# A nanobody on the helices of a FAM136A-like protein

The starting design is a nanobody that rests two of its loops, CDR2 and CDR3, against a helical face of FAM136A-like isoform X1 from the hagfish Myxine glutinosa. Nothing here is measured in a lab: every structure and outcome is a computer prediction.

Target: MANAVEMQEKVNNAVNEMLETLDKEHIRKMQARMFRCSAECCDGNKGSTQSVRQCIERCNAPLTQGHALFTAELQRFQERLQRCAIQCSDKAQDAHDLGSSKAETQTRLESCVTSCGKEHLELLPGITRRLQEAFANVPH

Starting nanobody: QVQLQESGGGLVQAGGSLRLSCAASGNTSSIRLMGWYRQAPGKEREFVAGIVRIFEFYADSVKGRFTISRDNAKNTVYLQMNSLKPEDTAVYYCAAGSGVFNFDYWGQGTQVTVSS

Residues are numbered straight along each chain, without an antibody scheme. In the nanobody's CDR2, F55 lies against target A92, T105, Q106 and L109, while R53 and E56 form salt bridges with target D90 and K102. In CDR3, V100 and F101 cover small nonpolar target side chains. All mutations are in the nanobody, each set made on the current lead, the best design so far.

## CDR2 and the residues around it

What happens to binding with F55->L, E56->D and Y58->R? F55 and E56 make the contacts just described, and Y58 only grazes target M1. Predicted binding decreases, and the design has no reliable placement. Leucine covers less surface than a ring and aspartate has less reach than glutamate, so either could loosen CDR2.

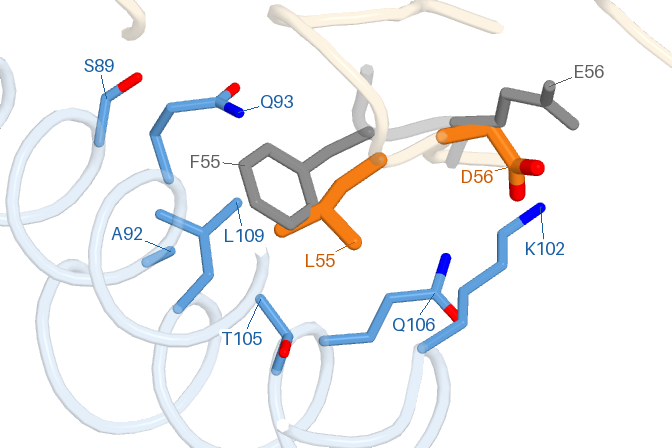
F55->L and E56->D near target K102, Q106 and L109, with old side chains gray, new ones orange and target residues blue. Here and below, any dashes link polar atoms that lie close in one sampled model; some don't hold up in repeat predictions, and the text doesn't count them.

Are R32->G, Y58->K and F101->L worth making? R32 rests on target I86, Y58 brushes M1, and F101 meets A4 and V113. Probably not: binding is predicted to fall. With no dependable pose, we can only suspect lost packing at 32 or 101.

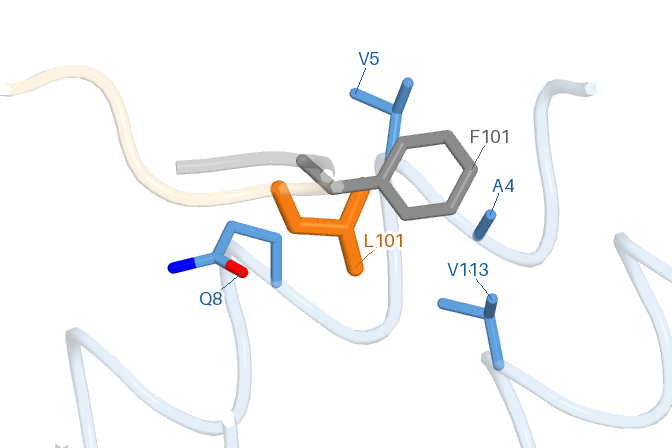
F101->L beside target A4, V5, Q8 and V113.

How do R53->N, F55->Y and F57->R look? R53 pairs with target D90, F55 occupies the patch by T105, and F57 covers M1, L109 and E110. Promising: predicted binding improves, and this becomes the current lead. N53 gives up the salt bridge but hydrogen-bonds to target Q93. Y55 keeps the ring's packing, reaches K102 and hydrogen-bonds to T105, while R57 retains only M1. The new polar contacts may help, though no single mutation can take the credit.

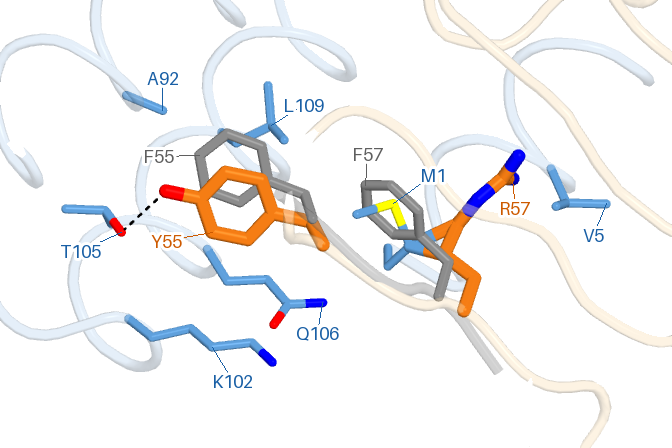
F55->Y and F57->R among target M1, K102, T105 and L109.

## The loops along target A85 and I86

Would you call R32->W, I54->Q and V100->I enhancing, neutral or detrimental? R32 touches target I86, I54 lies against H96 and K102, and V100 covers A85 and I86. Strongly detrimental to predicted affinity, with no trustworthy pose. Tryptophan may crowd I86, or polar glutamine may replace isoleucine's packing poorly.

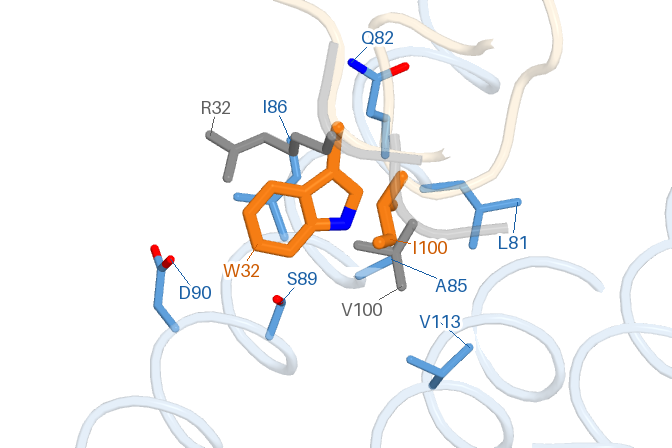
V100->I and R32->W overlaid on the lead's pose, near target A85, I86 and D90.

Is binding increased, decreased or unchanged by Y55->V, R57->K and F101->S? Y55 holds the T105 patch, R57 touches target M1, and F101 now spans A4, Q8, L81, A85 and V113. Decreased, by prediction, and the placement is uncertain. Two large rings become small side chains, probably leaving both patches underfilled.

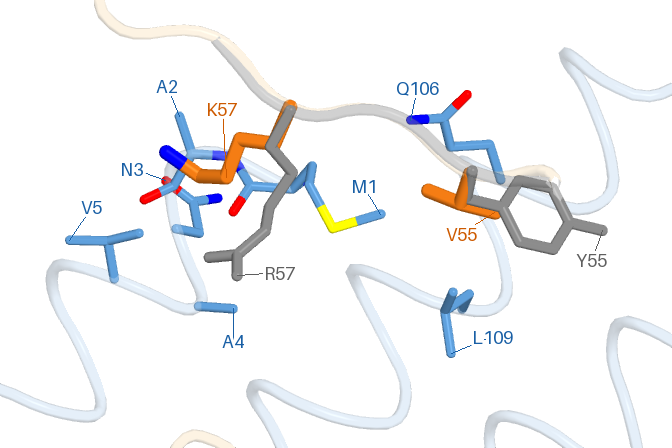
Y55->V and R57->K overlaid on the lead's pose, near target M1, Q106 and L109.

Do R57->M, S98->G and G99->I reduce affinity? R57 meets target M1, S98 hydrogen-bonds to Q82, and G99 lightly touches Q82. Yes, predicted affinity drops sharply, and no convincing complex emerges. Moving a flexible glycine and putting a branched side chain in its old place could reshape CDR3.

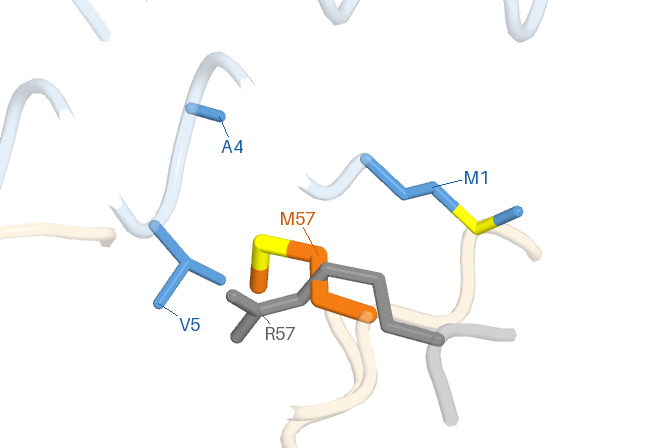
R57->M beside target M1, A4 and V5.

## CDR3 and the patch around target L81

What becomes of binding with R32->N, R57->P and F101->Y? The arginines touch target I86 and M1, and F101 sits among L81, A85 and V113. Predicted binding falls steeply, without a settled pose. Proline may distort the CDR2 backbone, and tyrosine's hydroxyl may lack a partner in this largely nonpolar patch.

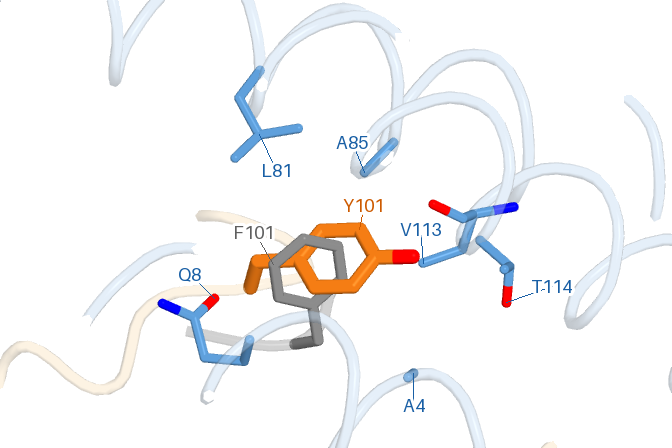
F101->Y overlaid on the lead's pose, among target L81, A85 and V113.

Is it worth trying E56->T with F101->D? E56 bonds through its backbone to target Q106, and F101 fills the L81 patch. Probably not: a large loss of binding is predicted, and the pose is unreliable. Threonine could in principle keep a backbone bond, so the likelier cost is burying a charge where the ring sat.

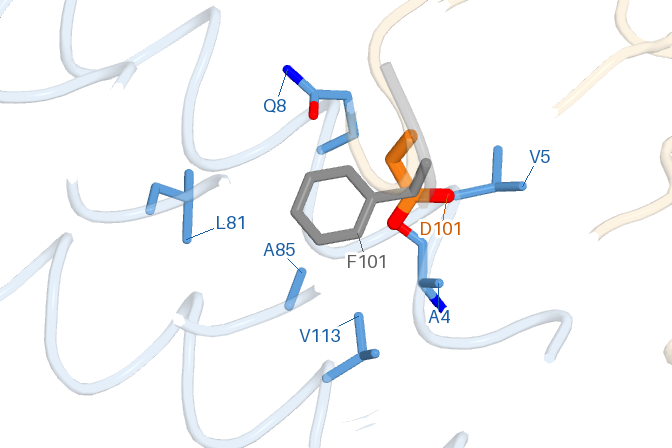
F101->D overlaid on the lead's pose, near target Q8, L81 and V113.

What do you make of V100->W and N102->F? V100 covers target A85 and I86, and N102 hydrogen-bonds to Q8. Binding is predicted to improve, giving a new current lead in a shifted pose. W100 reaches target A85, L109 and V113, while F102 lies against V11, N12, Q78 and L81. Nanobody Y37 and R57 now bond to Q8, and F101 adds target M7. Three consecutive aromatic residues plausibly bury more nonpolar surface between the helices.

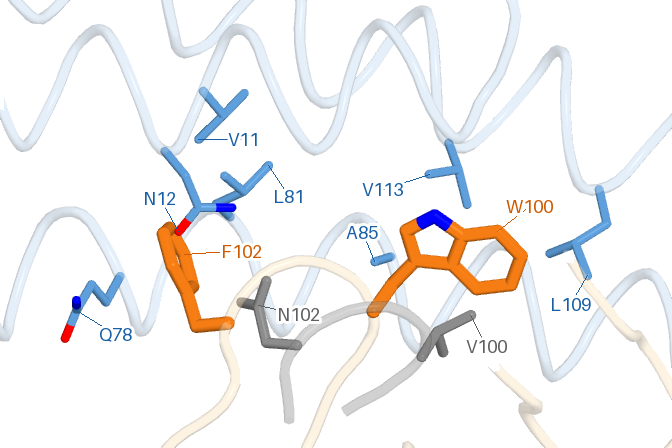
V100->W and N102->F with target V11, L81, A85, L109 and V113.

## The aromatic contacts of both loops

Are Y55->D, Y58->V and F102->I enhancing, neutral or detrimental? Y55 lies on the patch around target L109, Y58 skims V5, and F102 covers V11 and L81. Heavily detrimental to modelled affinity, with no credible placement. Aspartate is the natural suspect, since it puts a small charged group where a broad ring packed.

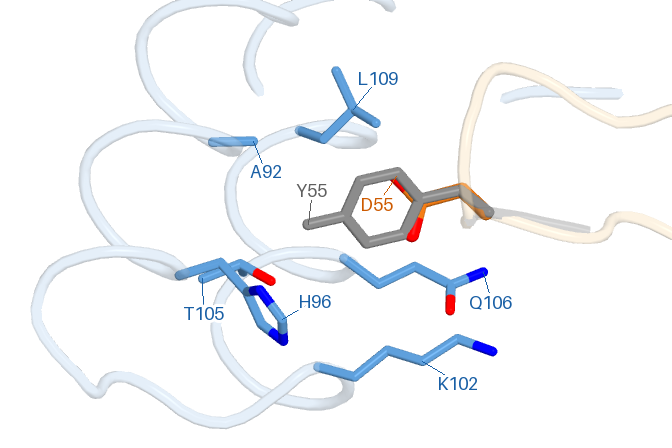
Y55->D overlaid on the lead's pose, near target A92, T105 and L109.

Do Y55->R, R57->G and F101->I leave binding higher, lower or the same? Y55 bonds to target T105, R57 touches V5 and Q8, and F101 is surrounded by M7, Q8, V11, L81, A85, V113 and G117. Much lower, the prediction says, and the complex is unresolved. Both loops lose a ring and position 57 loses its side chain, so several supports probably go at once.

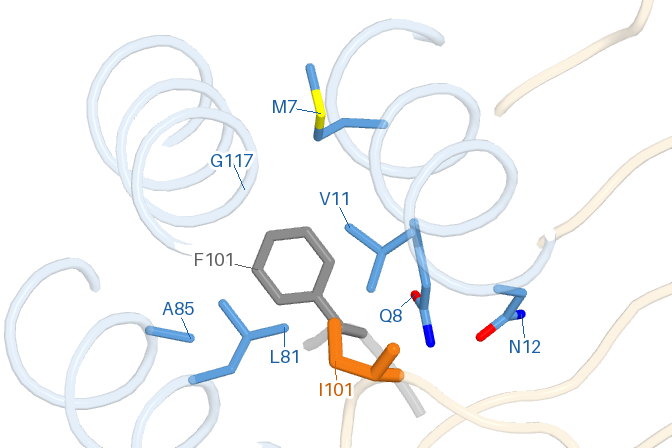
F101->I among target M7, V11, L81 and G117.

Do Y58->I, W100->Y and F102->I weaken affinity? Y58 grazes target V5, W100 spans A85, L109 and V113, and F102 covers V11, N12, Q78 and L81. Yes, predicted affinity declines. I58 still only grazes V5. Y100 meets target Q82 and A85 and bonds to S89, but leaves L109 and V113. I102 touches V11, F77 and Q78 but misses L81. Nanobody Y37 switches from target Q8 to E9, and CDR2 loses contacts with Q93 and H96. The new hydrogen bonds apparently cannot repay the lost packing.

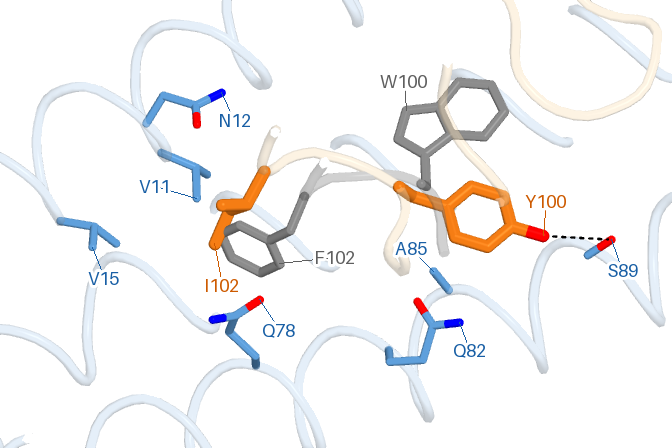
F102->I and W100->Y near target V11, Q78, Q82 and S89.

What happens with Y55->F and W100->V? Y55 packs and hydrogen-bonds at target T105, and W100 reaches L109 and V113. Predicted binding decreases greatly, leaving no firm pose. Both replacements are the starting residues, but valine may no longer suit a CDR3 that carries F102 and has shifted.

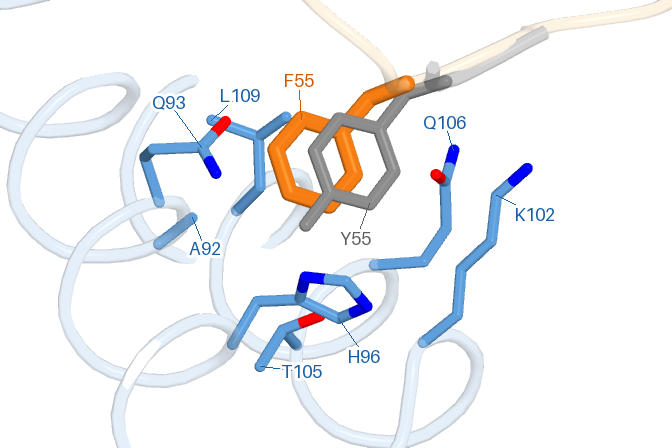
Y55->F beside target A92, K102, T105 and L109.

How do S98->T and F101->L look? S98 bonds to target Q82, and F101 fills its site between M7, L81 and V113. Very poor: predicted binding deteriorates badly, and the placement is doubtful. Leucine may be too small for that site, although threonine's extra methyl could also disturb the loop.

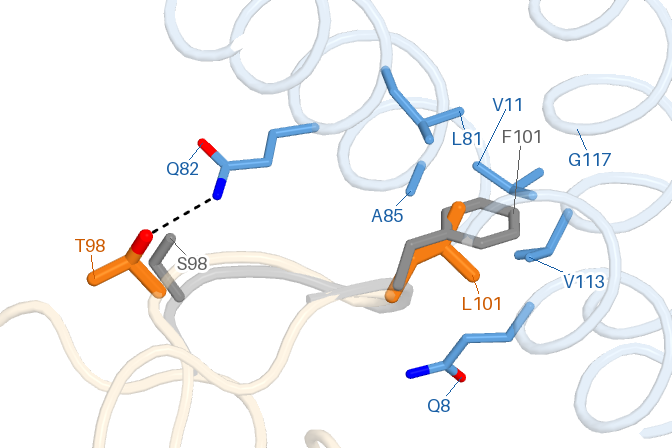
F101->L and S98->T near target L81, Q82 and V113.

## CDR2 between target S89 and E110

Are R32->A, V52->E and Y55->F worth making? R32 now has no lasting target contact, V52 just reaches S89, and Y55 bonds to T105. Probably, yes: a gain in binding is predicted, and this becomes the current lead. A32 makes no steady contact either, while E52 hydrogen-bonds to target S89. F55 loses the T105 bond and the K102 contact but keeps its other packing. R57 leaves target V5 and Q8 for A4 and a salt bridge with E110, and S98 releases Q82.

The new polar pairings may explain the gain. Since Y55->F is tolerated here, W100->V is the likelier cause of the loss when those two came together.

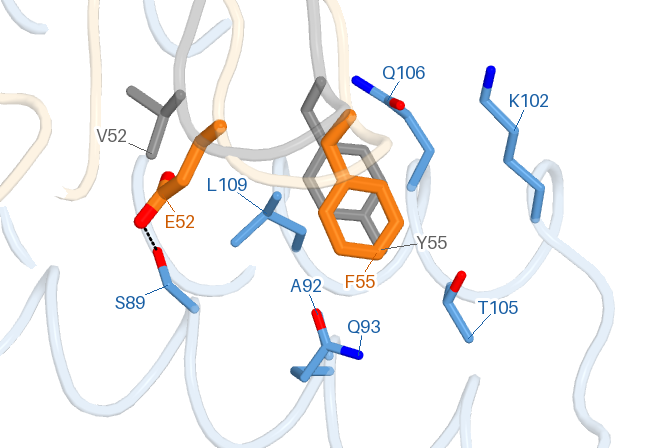
Y55->F and V52->E with target S89, A92, T105 and L109.

Where would you place E52->Q, N53->Q and R57->V: enhancing, neutral or detrimental? E52 bonds to target S89, N53 brushes Q93, and R57 pairs with E110. Severely detrimental to computed affinity, with no reliable pose. Valine cannot form the salt bridge, and glutamine may be a weaker partner for S89 than charged glutamate.

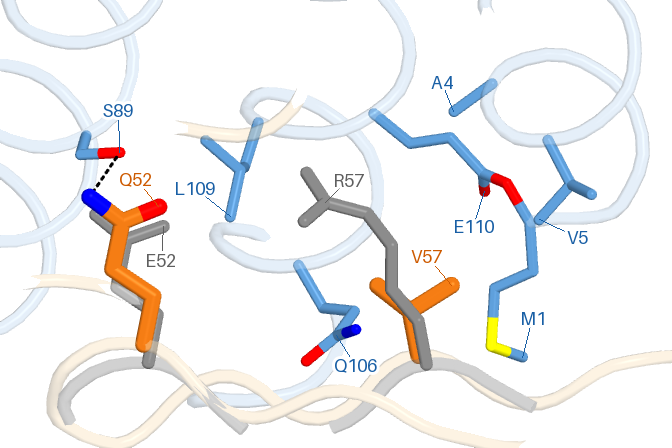
R57->V and E52->Q near target A4, S89 and E110.

Is binding increased, decreased or unchanged by I54->H, F55->Q and R57->K? I54 lies against target H96 and K102, F55 covers the L109 patch, and R57 meets A4 and E110. Greatly decreased, by prediction, and the pose is uncertain. Lysine keeps the charge, so suspicion falls mainly on making two neighbouring nonpolar contacts polar.

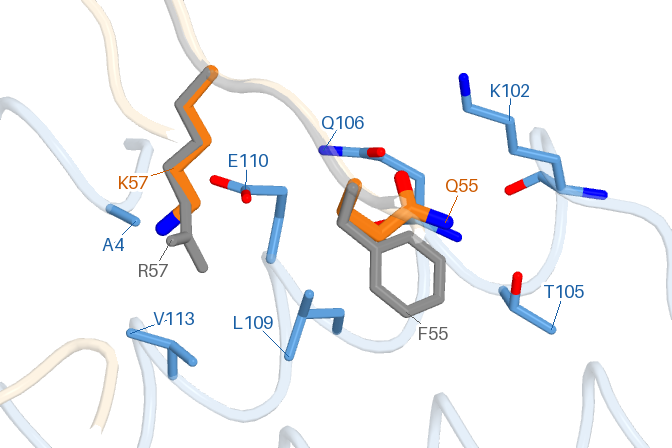
F55->Q and R57->K overlaid on the lead's pose, near target T105, L109 and E110.

## The whole interface

The best design carries R32->A, V52->E, R53->N, F57->R, V100->W and N102->F, with position 55 back at phenylalanine. Its predicted binding is far better than the start's, and its interface is modelled with confidence.

Final nanobody: QVQLQESGGGLVQAGGSLRLSCAASGNTSSIALMGWYRQAPGKEREFVAGIENIFERYADSVKGRFTISRDNAKNTVYLQMNSLKPEDTAVYYCAAGSGWFFFDYWGQGTQVTVSS

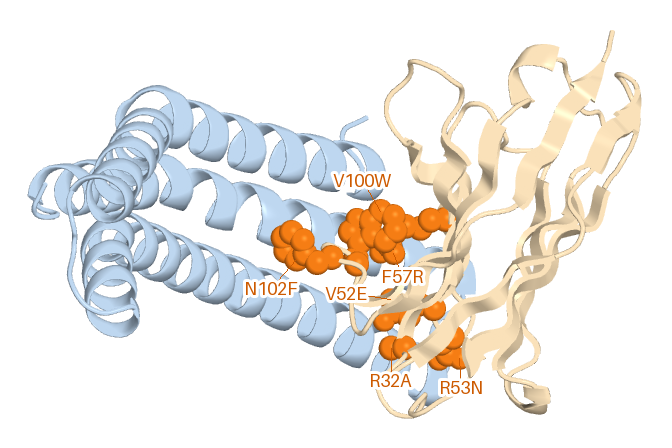
The final complex, with the target pale blue, the nanobody pale orange and side chains that differ from the start as orange spheres.

What does this target want? The predictions favor large aromatic side chains across CDR3. In the final model, W100 covers target A4, V5, Q8 and V113, F101 sits among M7, V11, L81, A85 and V113, and F102 lies on Q78, L81 and Q82. The backbone of G99, F101 and F102 hydrogen-bonds to target Q82.

In CDR2, they favor a ring at 55, either phenylalanine or tyrosine, against target A92, T105, Q106 and L109, and nonpolar I54 against H96 and K102. Polar partners complete the fit: E52 for target S89, R57 for E110 and framework Y37 for Q8.

The predictions argue against replacing F101, removing the ring at 55, making 54 polar, or shrinking 100 and 102 once both are aromatic. Because every mutation came with others, these preferences describe combinations more securely than any single residue.